# Mutations at the interface of a minibinder with Ribonuclease VapC

Target, Ribonuclease VapC: MKYLLDTNICVYWRKGNDHIEQKILSGGIDNILVSFITASELYYGAYKSERVDENLAMIRNLIDHINVIESDDAISEAFGKLKASLEKAGMIIDDADLFIAACALVHGLTVVTNNTKHFKRIEDLKLDNWI

Starting minibinder: GYEPFVREFAKSFKKLIKKVRADKSLSDAEKRYRIFRGFFERSTQADYDLVQDLKAKGVSQEEIDRQAKEARKEMLAYYKAQ

Predicted starting complex, target first:
Amino acid sequence: MKYLLDTNICVYWRKGNDHIEQKILSGGIDNILVSFITASELYYGAYKSERVDENLAMIRNLIDHINVIESDDAISEAFGKLKASLEKAGMIIDDADLFIAACALVHGLTVVTNNTKHFKRIEDLKLDNWI
Amino acid sequence: GYEPFVREFAKSFKKLIKKVRADKSLSDAEKRYRIFRGFFERSTQADYDLVQDLKAKGVSQEEIDRQAKEARKEMLAYYKAQ
């Protein structure tokens, strides 16, 4: 099973959260991915932080090692379908979350987030919470 | 340049790999995770130390970025060869 981590999960992982480390241990480090959205948010967090150089080194070395899901035409189409469908149902979800969901649906990944309420509204999306 | 920082990374990481691989109490999955974690911690430290050294020497940010990127490439290649 392959896992797509959101930004908050990555932050907790960096801080040494025991539960997240146990989940990564049992699932296997090779099965851990992030989206281009999460990578972007991690870089944003580093550049706005008080310890820019330290956080950049950390993010760059993480991104170099793990797989990052980039956007493509399939993800773009999945995003558009998802957003249109949710709007018809009167449900508004942030575009960043919709892109993460689109990545996961296209690649058959389980989204790992501590905010499952946002993602539960998306049909067929596999969810887990490691907090 | 950056080569001394990569050498210190490699020395430290090689010691970690030997220790982890010799530990019979660890499963294969546990060994892989500890080697990954050890790489991540050590490569991050070497990257940061290199950047701070170059800044102290007055090196331009563009050249710092270029050297740090090359150092990361070498450290990652060393990790993947293990």

All structures and outcomes described here were computed, not measured.

## Helix 2 from target W13 to H65

The first candidate introduced A29S and R37I into binder helix 2, where A29 had grazed target L25 and R37 had lightly touched target W13, R14 and E21. Predicted binding was essentially unchanged, and the starting design remained the parent. S29 hydrogen-bonded to the backbone of target L25 and I37 brushed W13, which suggested that neither position contributed much in this setting.

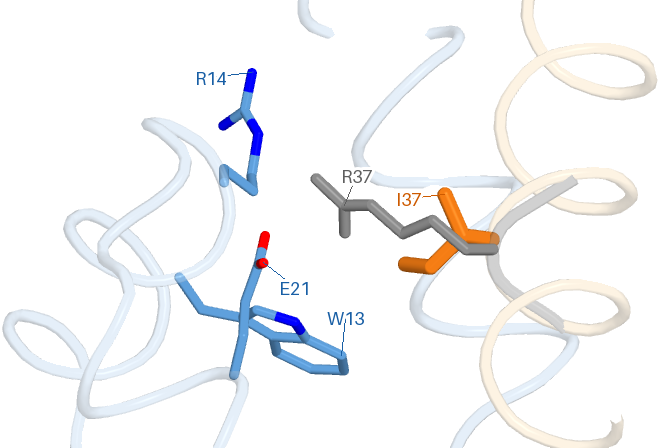
Binder mutation R37I is shown with the old side chain in gray, the new one in orange and target W13, R14 and E21 in blue. In every panel, a dashed line is a polar contact in that particular model; the description keeps to bonds found in a majority of the models.

Y33L, F36L and R72K came next. Binder Y33 had hydrogen-bonded to target W13 and touched I24, F36 had rested against target W13, I29 and H65, and R72 had formed a salt bridge with target D64. The combination was predicted to diminish binding greatly and was discarded. It could not be placed reliably on the target, so the loss of aromatic surface was only a possible cause.

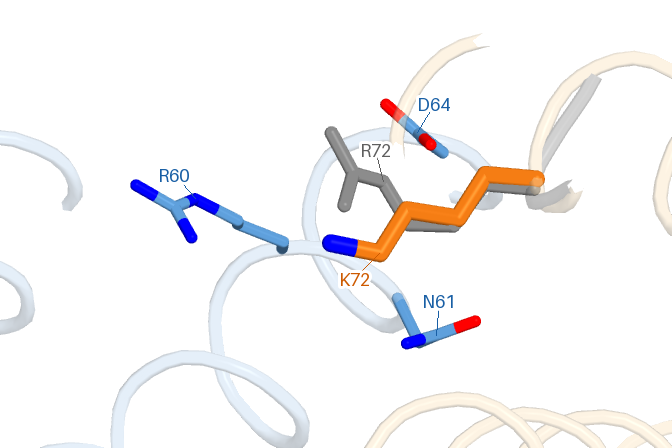
R72K is shown near target R60, N61 and D64, with the candidate laid onto the parent's pose.

The single mutation F39Q replaced a binder phenylalanine that lay against target H65. It was predicted to boost binding greatly, and this candidate became the parent. Q39 kept the contact and added a hydrogen bond to H65, so a polar partner probably suited the imidazole better than a plain ring. Elsewhere, binder Y33 gained a hydrogen bond to target E21, while binder Y79 lost its own to H65.

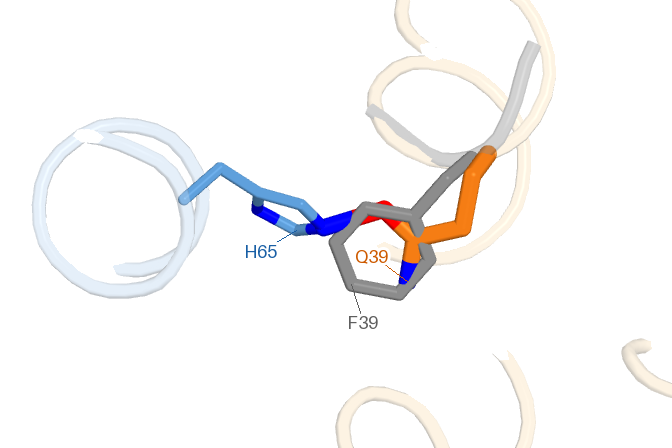
F39Q is shown beside target H65.

F36I and F40L were combined, altering the binder rings that met target W13, I29 and H65 (F36) and target M58, N61 and L62 (F40). Predicted binding diminished sharply, and the parent was kept. I36 retained only target I29, and L40 no longer reached M58. The smaller side chains probably filled this largely hydrophobic surface less well, although their effects could not be separated.

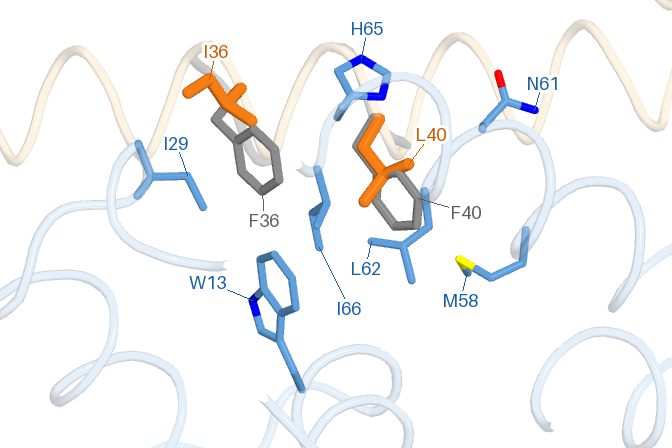
F40L and F36I are shown among target W13, I29, M58, N61, L62 and H65.

## The flanks of helix 2 and helix 3

Another candidate paired R37Q with L76I. Binder R37 had skimmed target W13, R14 and E21, and L76 in helix 3 had leaned on target D64 and H65. The pair made no appreciable difference to predicted binding and was not retained. Q37 hydrogen-bonded to target R14, and I76 kept the leucine's partners, as might be expected from a similar shape.

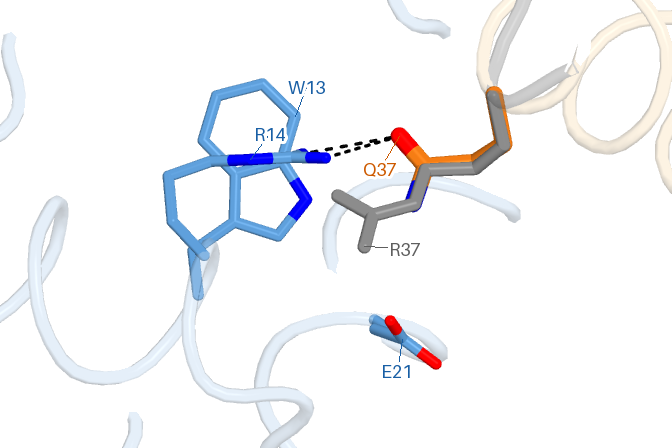
R37Q is shown near target W13, R14 and E21.

K80R altered a helix 3 lysine that had no lasting contact with the target. Binding was predicted to stay about level, so the parent stood. R80 only brushed target D64, apparently too loosely to matter.

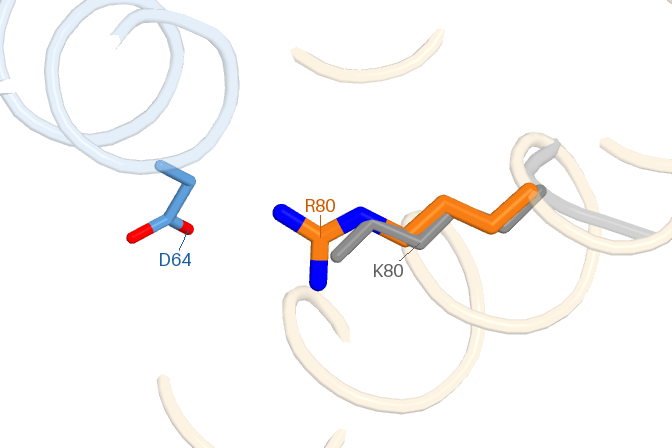
K80R is shown near target D64.

Y48R, K55Y and Y79T were made together. Binder Y48 had covered target D53 and E54, K55 had formed a salt bridge with D53, and Y79 had touched target H65. This candidate was predicted to diminish binding substantially and was dropped. R48 hydrogen-bonded to the backbone of target E54 and Y55 to D53, but T79 made no stable contact. The new bonds probably failed to offset the lost salt bridge and aromatic packing.

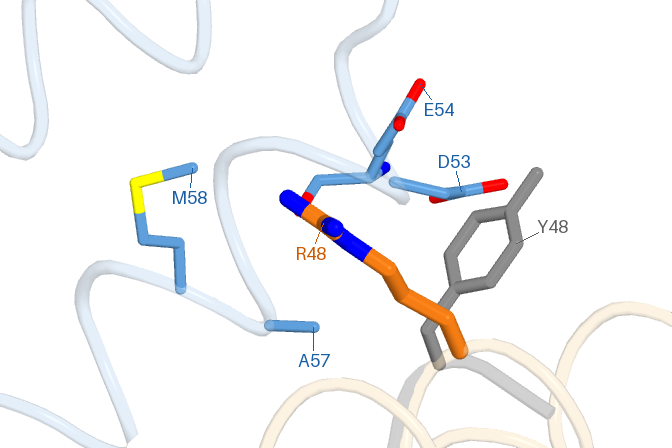
Y48R is shown with target D53, E54, A57 and M58.

## Polar contacts along helix 2

Q39Y, S43A and T44V changed the middle of helix 2. Binder Q39 and S43 had hydrogen-bonded to target H65 and N61, respectively, and T44 had sat against target A57, M58 and N61. The mutations diminished predicted binding and were not kept. V44 preserved the threonine's packing, but Y39 and A43 lacked the hydrogen bonds, a plausible source of the decline.

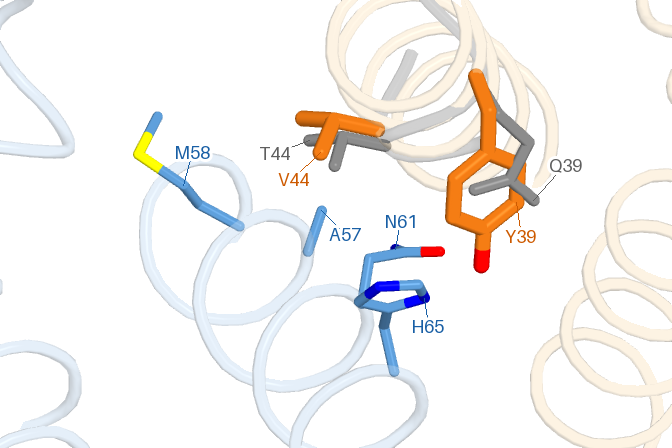
T44V and Q39Y are shown with target A57, M58, N61 and H65.

The following candidate carried Y2K, Y33R and K80R. Of the original residues, only Y33 had consistently engaged the target, hydrogen-bonding to W13 and E21 and contacting I24 and L25. The set was predicted to boost binding and gave the new parent. R33 formed salt bridges with target D18 and E21 and lay along Q22 and L25. Because K2 made no steady contact and K80R alone had been neutral, this charge pairing was the likeliest explanation, although it was not isolated.

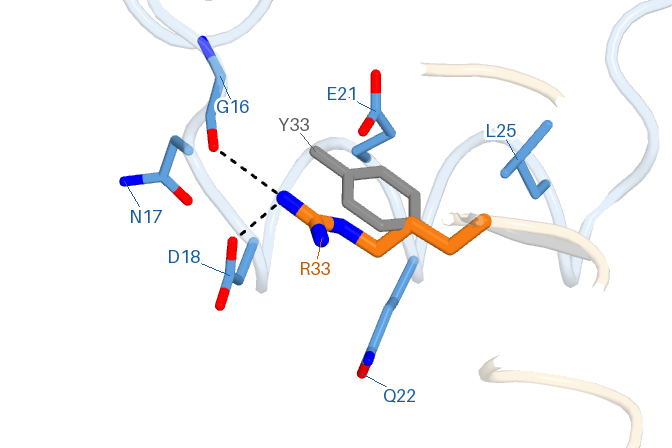
Y33R is shown near target D18, E21, Q22 and L25, with the old binder laid onto the new pose.

R33K, Q39H and L76A were then applied. Binder R33 had paired with target D18 and E21, Q39 had hydrogen-bonded to target H65, and L76 had contacted D64 and H65. Binding was predicted to diminish greatly, leaving the parent in place. H39 kept the hydrogen bond, but K33 formed no salt bridge and A76 fell short of the target; either loss could have contributed.

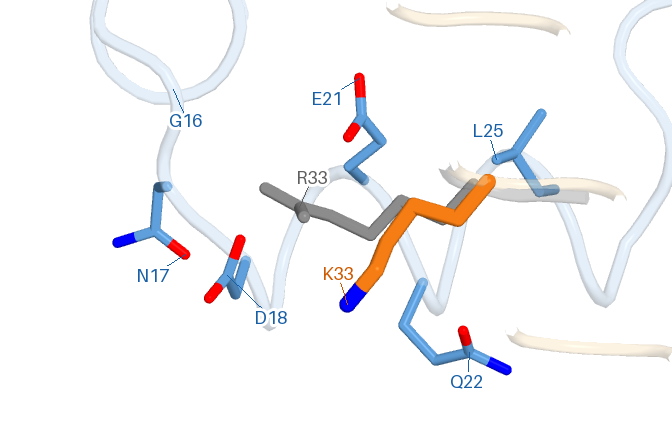
R33K is shown near target D18, E21, Q22 and L25.

R37Y, F40A and K55L spanned helix 2. In this parent, R37 had formed a salt bridge with target E21 and bonded to the backbone of W13 and R14. Binder F40 had nestled against target M58, N61 and L62, and binder K55 had paired with target D53. The candidate was predicted to diminish binding severely and was rejected. No dependable arrangement of the complex emerged, possibly because charge pairing and hydrophobic bulk were removed together.

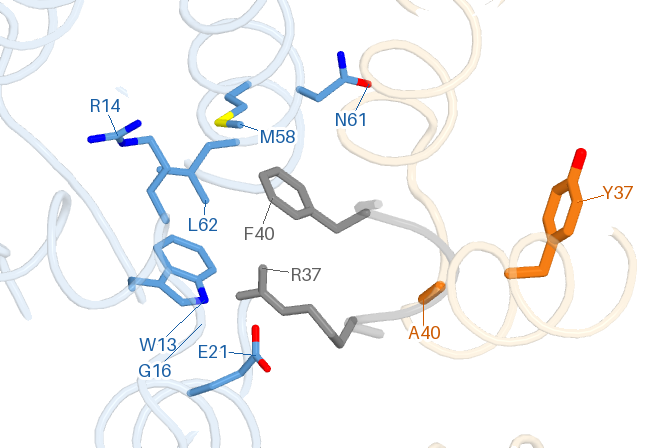
F40A and R37Y are shown near target W13, E21, M58, N61 and L62, with the candidate laid onto the parent's pose.

## Helix 1 and the surface around target N61

K15E reversed a charge in binder helix 1, at a position without persistent target contact. Predicted binding hardly moved, and the mutation was not kept. E15 also stayed clear of the target, which probably explained the tolerance.

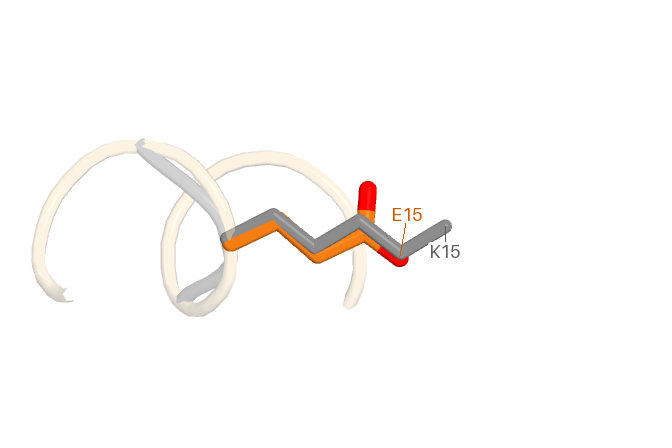
K15E is shown with no target residue close enough to be drawn.

A22S was tested with D47N. Binder A22 had lain outside the interface, whereas D47 had touched target A57 and hydrogen-bonded to N61. The pair was predicted to boost binding and was carried forward. Neither new residue held a steady contact, so their own interactions did not explain the gain. Binder E30 gained a hydrogen bond to target Q22, and binder F40 reached target H65 and bonded to N61 through its backbone, perhaps reflecting a small shift of the helix.

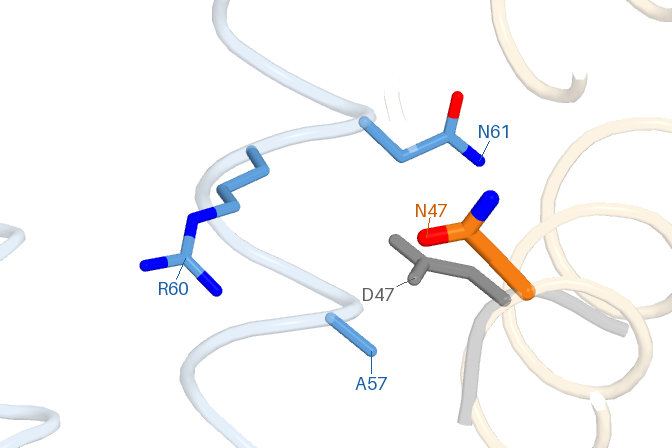
D47N is shown near target A57, R60 and N61.

R37K, Y48K and R72W formed the next candidate. Binder R37 had engaged target W13 and E21, Y48 had lain over target D53 and E54, and R72 had paired with target D64 beside the like-charged R60. Predicted binding diminished steeply, and the parent was retained. The modelled placement was too uncertain to reveal a cause, though tryptophan could not have preserved the salt bridge to D64.

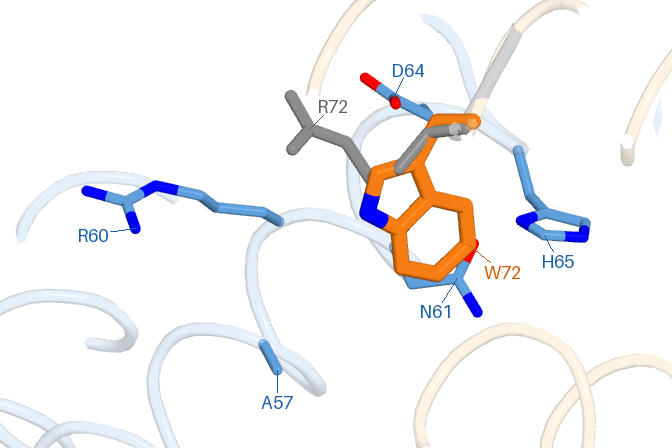
R72W is shown near target R60, N61 and D64, with the candidate laid onto the parent's pose.

## The aromatic contacts and their charged neighbours

F36N alone replaced the binder ring that contacted target W13, E21, L25, I29 and H65. It was predicted to diminish binding greatly and was discarded. N36 touched only target L25, suggesting that a small polar amide could not cover this broad, partly hydrophobic patch.

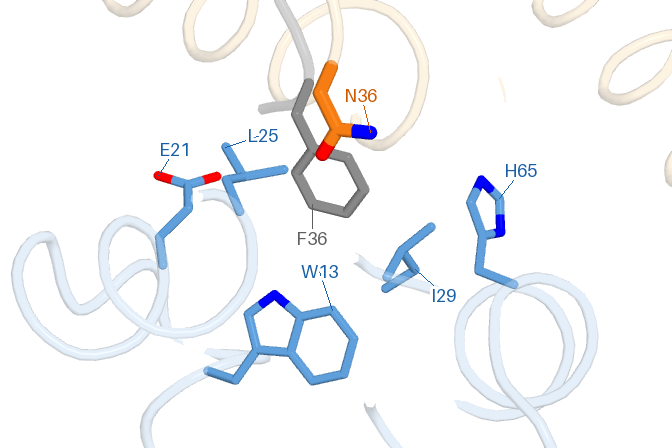
F36N is shown among target W13, E21, L25, I29 and H65.

F40L was next combined with R72E. Binder F40 had contacted target M58, N61, L62 and H65, and R72 had formed its salt bridge with target D64. The pair greatly diminished predicted binding, so the parent stayed. L40 lost target H65, and E72 placed a negative charge near D64. Both repulsion and reduced packing may have played a part.

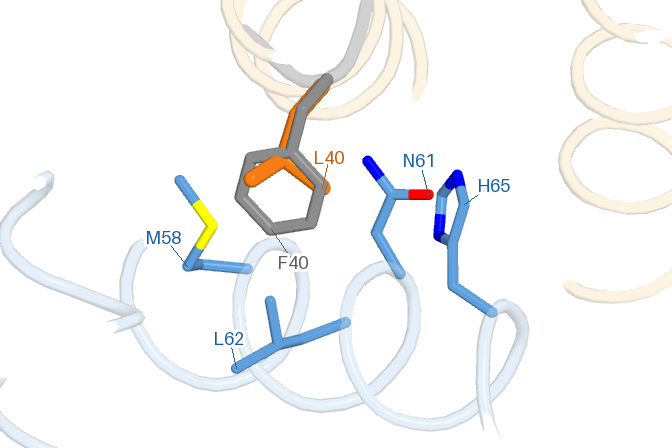
F40L is shown with target M58, N61, L62 and H65.

R80E reversed the charge of a binder residue that only grazed target D30, D64 and H65. Binding was predicted to remain much the same, and the parent was unchanged. E80 made no lasting contact, consistent with a peripheral position.

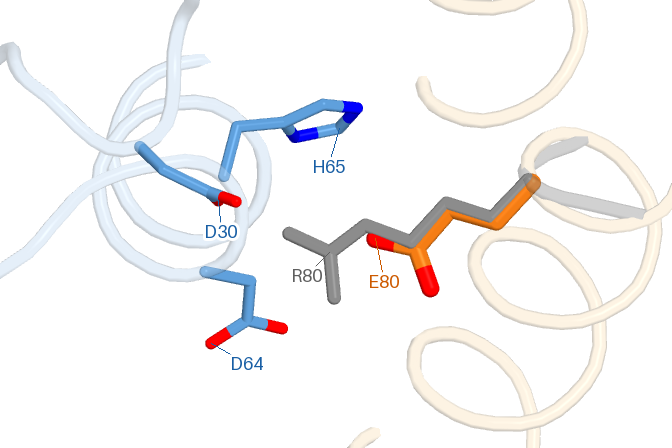
R80E is shown near target D30, D64 and H65.

R33K and F36L changed the binder arginine paired with target D18 and E21 and the ring lying between target W13, L25, I29 and H65. They were predicted to diminish binding and were not adopted. K33 kept a salt bridge only to target D18, and L36 touched only L25. Binder R37 gained a salt bridge to D18, which apparently did not compensate.

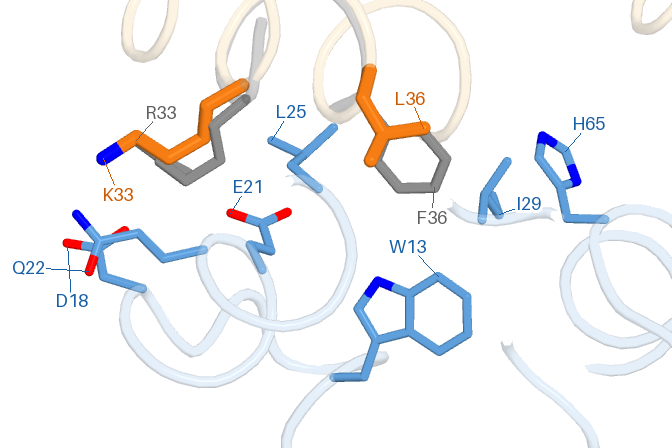
R33K and F36L are shown with target W13, D18, E21, L25, I29 and H65.

## The interface as a whole

The best design carried Y2K, A22S, Y33R, F39Q, D47N and K80R. Together these were predicted to boost binding greatly over the start, with a confidently modelled interface.

Final minibinder: GKEPFVREFAKSFKKLIKKVRSDKSLSDAEKRRRIFRGQFERSTQANYDLVQDLKAKGVSQEEIDRQAKEARKEMLAYYRAQ

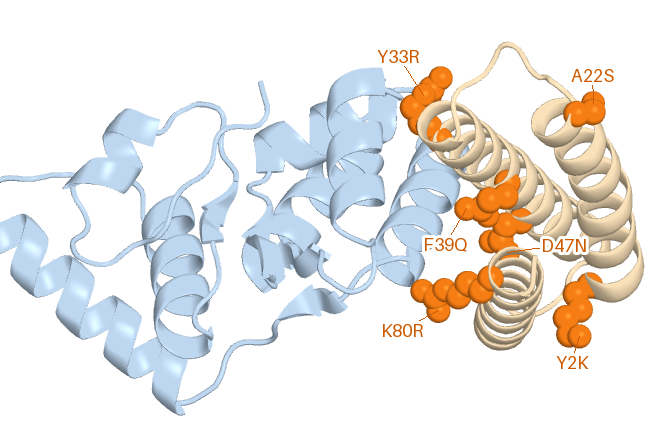
The final complex is shown with the target in pale blue, the binder in pale orange and side chains that differ from the start as orange spheres.

The predictions favored a binder whose helix 2 presented large aromatic side chains, with F36 against target W13, L25 and I29, and F40 against target M58 and L62. The evidence was direct for F36 but came only from combined mutations for F40. Around this core, they favored glutamine at binder position 39 to hydrogen-bond with target H65 and, less certainly, arginine at 33 for target D18 and E21 and a neutral asparagine at 47.

The best design also kept binder R37, K55 and R72 paired with target E21, D53 and D64, respectively, along with the hydrogen bond of binder S43 and the packing of Y48 and L76, although their separate contributions were unresolved. Binder positions 15 and 80 tolerated charge reversal. The predictions argued against shrinking F36 or F40, and against combinations that removed hydrogen bonds to target N61 and H65, broke the flanking salt bridges or placed an acid at binder position 72 beside target D64.